The target is the HicB-like antitoxin of toxin-antitoxin system domain-containing protein from Bacteria candidate phyla.

Target sequence: MQLNLTSQIWKEGKMYVSYNPELDISTCGRTLNEAKKNLKEAIEAFLEEAEKMGTLKQILKESGFVLEKRKWQAPEFLGWERIPIAI

Starting minibinder: EESPVEEVIRSRGGRPSGPAFQILRADSEEEVRRIVDRNGRVELIIRAFRKSSSETVRELGEDLAAAVEAAR

Predicted complex (target, then binder):
Amino acid sequence: MQLNLTSQIWKEGKMYVSYNPELDISTCGRTLNEAKKNLKEAIEAFLEEAEKMGTLKQILKESGFVLEKRKWQAPEFLGWERIPIAI
Amino acid sequence: EESPVEEVIRSRGGRPSGPAFQILRADSEEEVRRIVDRNGRVELIIRAFRKSSSETVRELGEDLAAAVEAAR
Repeated sequence: MQLNLTSQIWKEGKMYVSYNPELDISTCGRTLNEAKKNLKEAIEAFLEEAEKMGTLKQILKESGFVLEKRKWQAPEFLGWERIPIAI
Repeated sequence: EESPVEEVIRSRGGRPSGPAFQILRADSEEEVRRIVDRNGRVELIIRAFRKSSSETVRELGEDLAAAVEAAR
């Protein structure tokens, strides 16, 4: 199974926090690259454990994924925008 | 060096971060229990973190497991 998922990364103090909105999973790391790697690894392990428990299909459906022709499709990602606000 | 948990709590990002970080930042066992009750995935997240190659993430997993156990 091949999925393309979102990683949102913020620097919070000395930590980098990575968040995947599709599955609602965060990790962190001491560097940007570490936070990216840790999130990818955590998602892979999470999906693997869900498959072993027989709950993967339910979790993906609840997360907005769609099963088309035996392939899961992630929610359609259209981009991000930073909106300037003056106060 | 501070633990990963202490740094996560201090950072207080306020952004969406999922049930794991919500649990680590919770102010009471009651709040932890509510988060667990609303998120059927917490056990899967703990298992995933405990399998991490990162000591940082493994420590988060252990602290999560302890917090969830204490809130039972």

Every structure and binding outcome here is a computed prediction, with no measurement behind it.

## Candidate 1

The starting design is the first template, and it receives E29N+S54N+L60M. Binder E29 has no steady contact, loop residue S54 hydrogen-bonds to target N38, and L60 in helix 5 grazes target C28.

Next to the template, this variant is predicted to bind better, and it becomes the new template. N54 bonds to both target N38 and E41, although binder S52 loses its bond to E41. M60 rests on target T27, helix 1 settles against target C28 and G29, and N29 stays uninvolved. The added contacts probably help, but no single substitution can be credited.

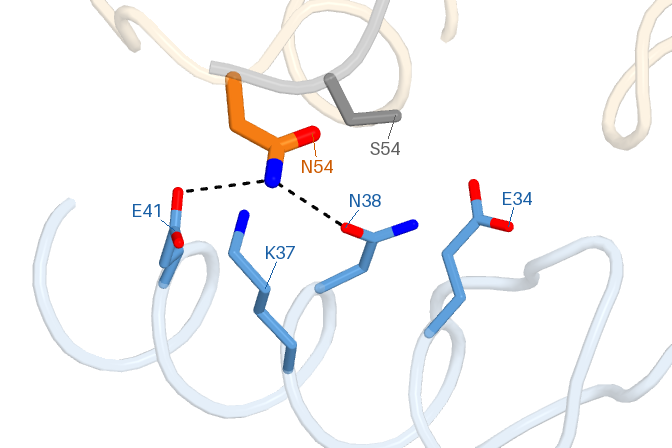
S54N near target K37, N38 and E41, with the old side chain gray, the new one orange and target residues blue. These views use one predicted model apiece and draw its polar contacts as dashes; only those that persist from model to model count as bonds in the text.

## Candidate 2

R41L+L44K alters helix 4. Binder R41 hydrogen-bonds to the target's L23 backbone and S63 and lies against F46. Binder L44 contacts target F46, E49, A50 and I59.

Given these substitutions, the variant is expected to fall short of the template. L41 touches target L23 and I59 without hydrogen bonds, and K44 keeps only I59. Lost bonds and a charge on a largely nonpolar patch are plausible causes.

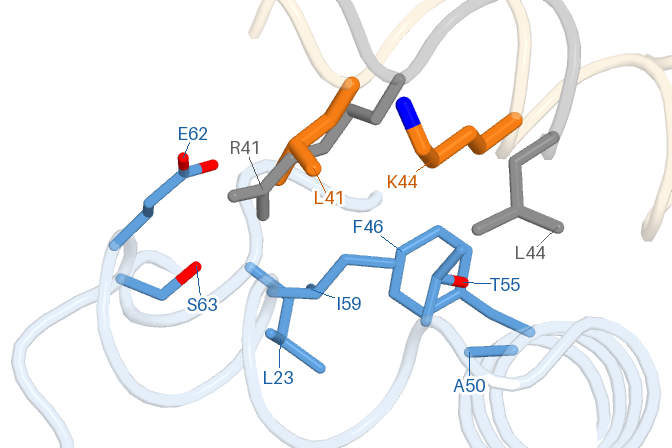
R41L+L44K near target L23, F46, I59 and S63.

## Candidate 3

V5I+T56I changes residues in helices 1 and 5 that both lean on target C28.

Introducing the pair leaves predicted affinity about the same, so the template stays. I5 keeps its contact, I56 only brushes the target, and binder S11 gains contact with target E12. The extra nonpolar bulk seems to find little to bury.

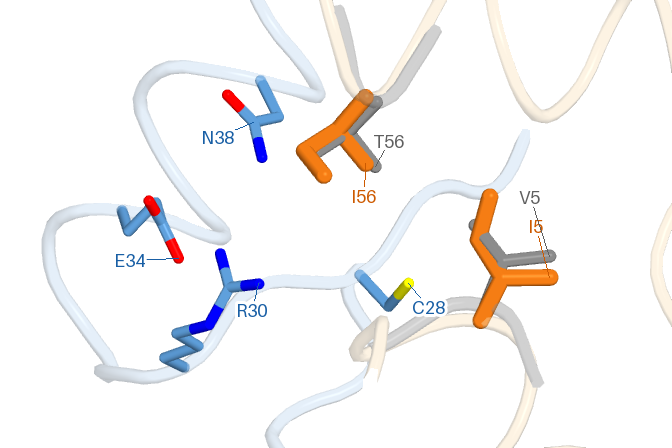
V5I+T56I near target C28, R30 and N38.

## Candidate 4

E1S+P16A replaces two loop residues. Binder E1 forms a salt bridge with target R30, and P16 skims target Y19.

With these changes, the complex is predicted to form more readily, and both are carried forward. S1 gives up the salt bridge, A16 hardly reaches target E12, and the backbone of binder R15 gains a hydrogen bond to E12. Removing proline may let the loop adjust, though neither substitution is tested alone.

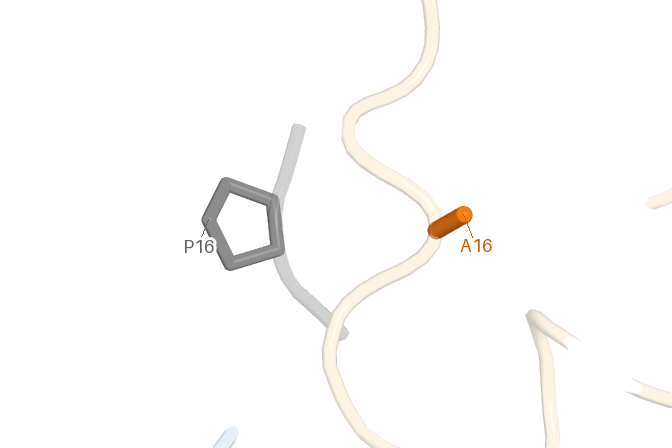
P16A, with the old binder laid onto the new pose and no target residue close enough to draw.

## Candidate 5

Next comes S11Y+S17F, again at loop positions. Binder S11 grazes target E12 and G13, while S17 touches target Y19 and bonds through its backbone to target S26.

Predicted affinity improves, making this the template. Y11 lies against target E12 and G13. F17 keeps the backbone bond and covers target W10, V17 and Y19, while binder R15 leaves W10. A ring probably suits that hydrophobic strand surface better than serine, although Y11 may share the credit.

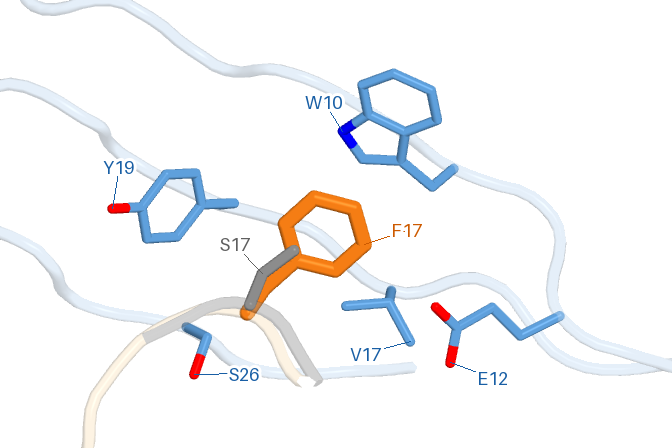
S17F near target W10, V17, Y19 and S26.

## Candidate 6

A20Y+L44Y adds two tyrosines. Binder A20 in helix 2 just reaches target S26, and L44 occupies the patch around target F46.

The model reads this as a loss for binding. Y20 meets target I25, but Y44 trades target F46, E49 and A50 for M53 and T55, keeping I59. The ring may be too large for the space leucine fills.

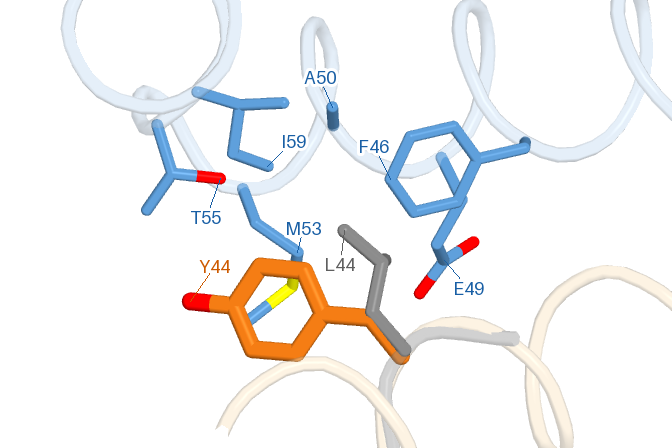
L44Y near target F46, M53, T55 and I59.

## Candidate 7

Y11R+F17A+K51Q replaces the binder rings lying over target E12 and G13 and over W10, V17 and Y19. It also replaces a helix 4 lysine that pairs with target E49.

Compared with the template, the variant is predicted to bind worse. R11 loses target G13, A17 loses target V17, and Q51 has no steady contact. Reduced packing and the missing salt bridge could both contribute.

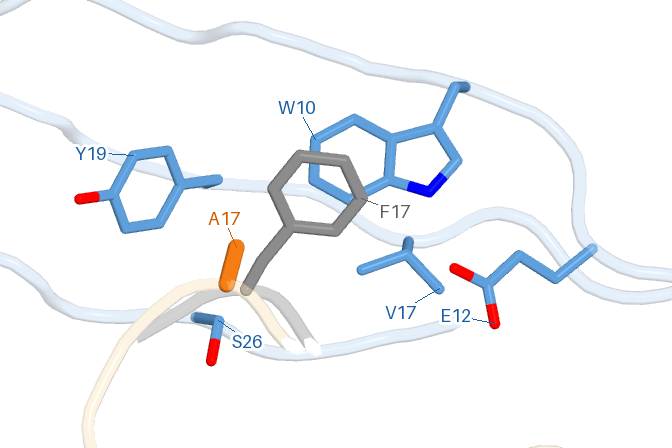
F17A near target W10, V17 and Y19.

## Candidate 8

In S3D+P4A+P19N, binder S3 starts out grazing target R30. P4 in helix 1 nestles among target M15, C28, G29 and R30, and P19 in helix 2 rests on target D24.

This variant is expected to fall far short of the template. D3 makes no steady contact, A4 retains only target G29, and N19 hydrogen-bonds to target D24. That bond probably cannot repay the lost packing, and the prolines may also help shape their helices.

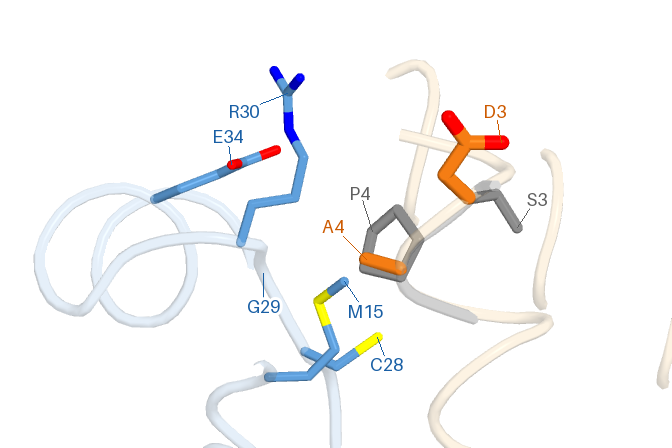
S3D+P4A near target M15, C28, G29 and R30.

## Candidate 9

P4F+F21Q changes the same proline, beside target M15 and G29, and a helix 2 ring spanning target V17, S26, T27 and C28.

Introducing both sharply lowers predicted affinity. F4 keeps the proline's partners, but Q21 holds only target V17. Binder V5 and T56 lose target C28, and V8 loses V17. A polar side chain likely covers these strands poorly, and bulk at position 4 may displace its neighbors.

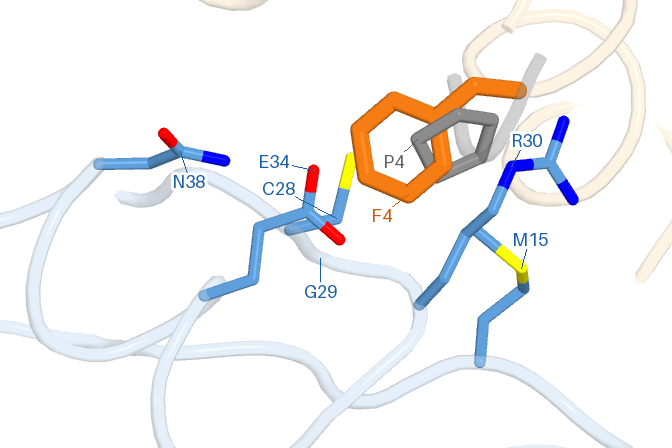
P4F near target M15, C28, G29 and R30.

## Candidate 10

G18A+R41Y alters a loop glycine that skims target Y19 and D24, along with the arginine bonded to target L23 and S63.

After these substitutions, the complex is predicted to form far less readily. A18 presses on target Y19, D24 and I25, and binder F17 loses its backbone bond to target S26. Y41 contacts target F46 and I59 and bonds to E62 in place of arginine's two partners. Disrupted hydrogen bonding at either site could outweigh the added packing.

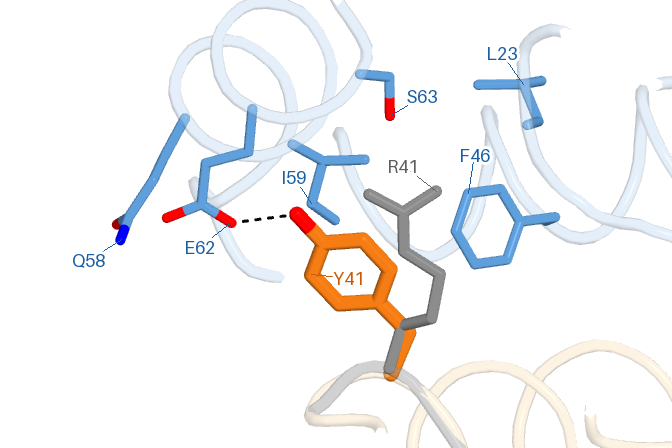
R41Y near target L23, F46, E62 and S63.

## Candidate 11

F17P+F21Q replaces two binder rings that share target V17 and together cover W10, Y19 and S26 through C28.

By the model's account, this is a large loss for binding. P17 keeps the backbone bond but loses target W10, and Q21 again touches only V17. Since F21Q fares badly in two different pairings, that ring probably matters, though it is not isolated.

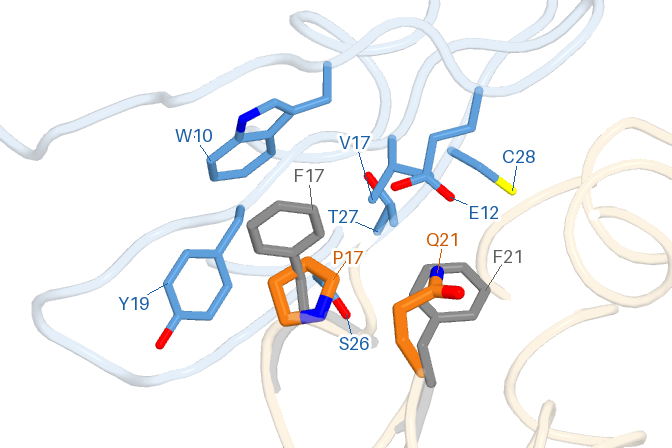
F17P+F21Q near target W10, V17, Y19 and C28.

## Candidate 12

V57N+M60H puts polar groups into helix 5, where binder V57 contacts target A42 and M60 contacts target T27.

Predicted affinity worsens. N57 hydrogen-bonds to target T27 and the N38 backbone, but H60 makes only glancing contact, and binder N54 loses its bond to target E41. The new bonds may not cover the cost of stripping water from polar groups.

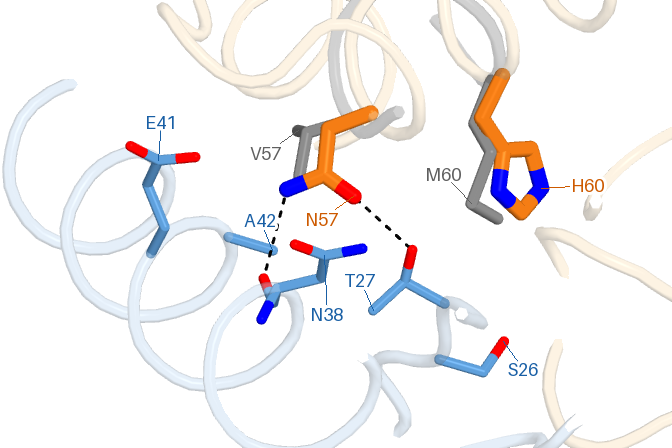
V57N+M60H near target T27, N38, E41 and A42.

## Candidate 13

S1R+P4L+L44R involves binder S1, which brushes target R30, P4 beside target M15 and G29, and L44 on the target's F46 patch.

Next to the template, the variant is predicted to bind far worse. R1 brings a like charge near target R30, and R44 keeps only target I59. L4 retains the proline's partners, yet binder V5 and V8 lose contacts, as they do alongside F4. Repulsion and poorer packing are both plausible causes.

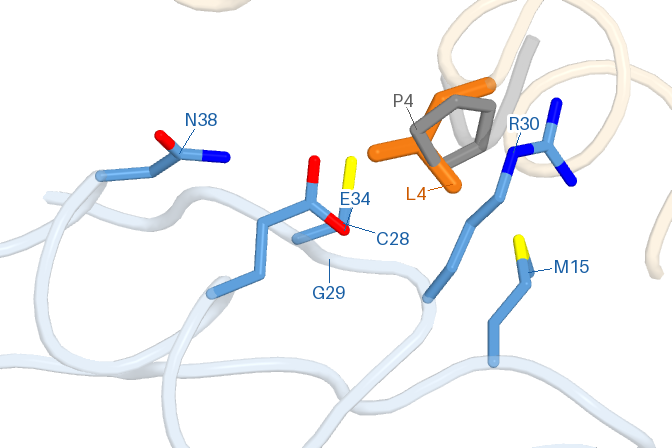
P4L near target M15, C28, G29 and R30.

## Candidate 14

E7K+R41Q+R47I changes three charged binder residues. E7 in helix 1 touches target M15, R41 bonds to target L23 and S63, and R47 in helix 4 touches target M53 and forms a salt bridge with E49.

The variant is expected to trail the template by a wide margin. K7 scarcely reaches target M15, Q41 keeps only F46, and I47 touches E49 without a salt bridge. The missing polar links likely account for much of this.

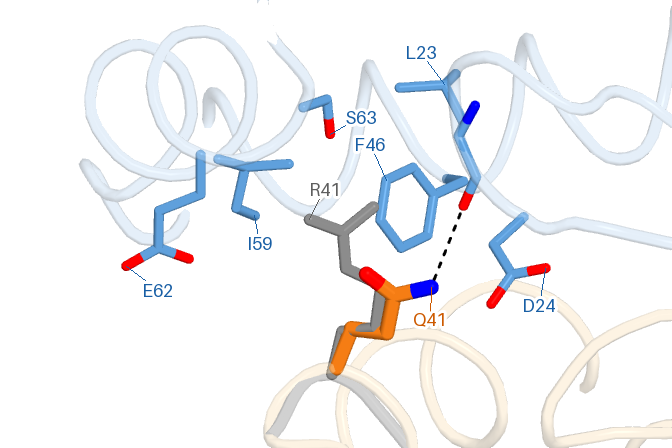
R41Q near target L23, F46 and S63.

## Candidate 15

E2A+I45T changes a loop residue whose backbone bonds to target R30 and a helix 4 residue resting on target F46.

Introducing them keeps predicted affinity roughly level, and the template stands. A2 preserves the bond, which needs no glutamate side chain. T45 only grazes target F46, a contact that may be minor or offset by a new bond from binder T56 to target N38.

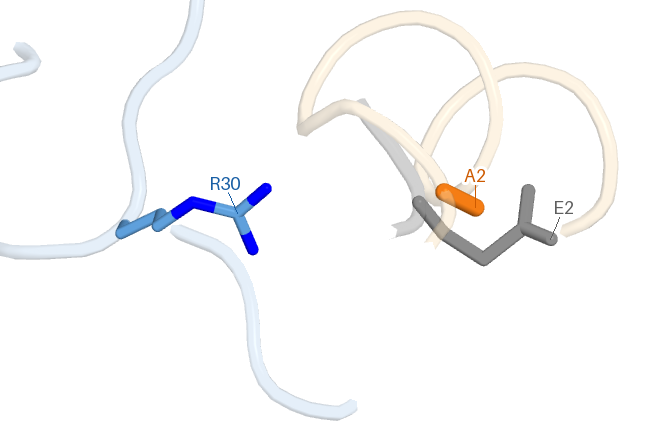
E2A near target R30.

## Candidate 16

F21N+V57L replaces the binder ring over target V17 and S26 through C28, and the valine against target A42.

With this pair, the complex is predicted to form less readily. L57 extends to target T27 and E41, but N21 offers just a hydrogen bond to target S26. Binder V5, V8 and F17 also lose contacts, suggesting that F21 supports the packing around it.

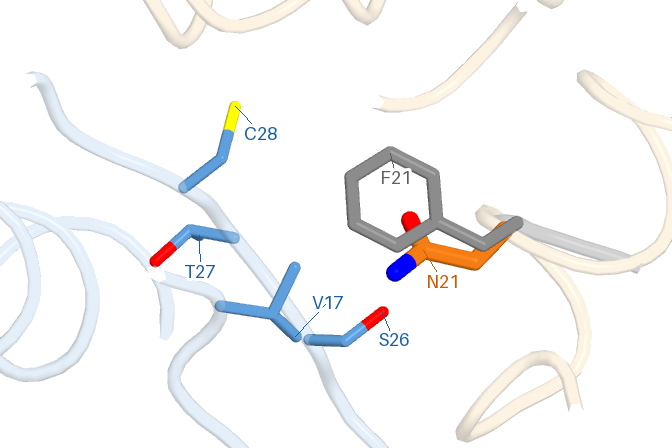
F21N near target V17, S26, T27 and C28.

## The resulting design

Candidate 5 is the best overall. It carries E1S+S11Y+P16A+S17F+E29N+S54N+L60M and is predicted to bind far better than the start, with a confidently modelled interface.

Final sequence: SESPVEEVIRYRGGRAFGPAFQILRADSNEEVRRIVDRNGRVELIIRAFRKSSNETVREMGEDLAAAVEAAR

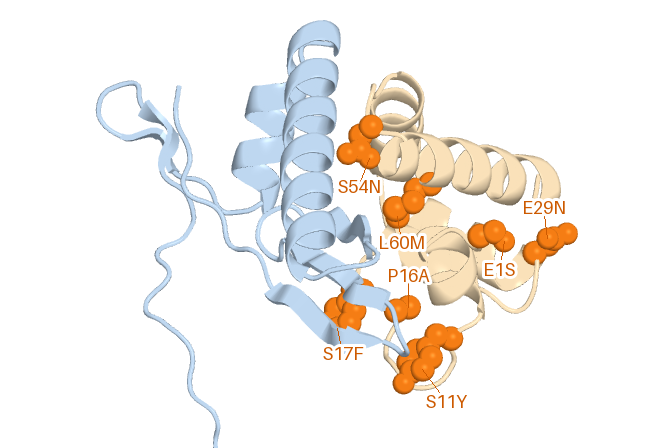
The final complex, with the target pale blue, the binder pale orange and side chains that differ from the start as orange spheres.

## What this target wants

Because substitutions always come in groups, the preference at each position is an inference. On the target's strands and adjoining loops, the predictions favor aromatic binder residues at 11, 17 and 21, with a compact proline at 4 and methionine at 60. Against its helices, they favor leucine at 44, valine at 57 and a hydrogen-bonding asparagine at 54. They also favor binder R41 linking target L23 and S63, and positive charges at 47 and 51 facing target E49.

Binder positions 2, 5, 45 and 56 tolerate the changes tried. The predictions disfavor polar replacements for F21, charged or bulky ones for L44, and a positive charge at position 1 near target R30. Designs that give up P4, G18, P19 or R41 also fare poorly, even when they make new contacts.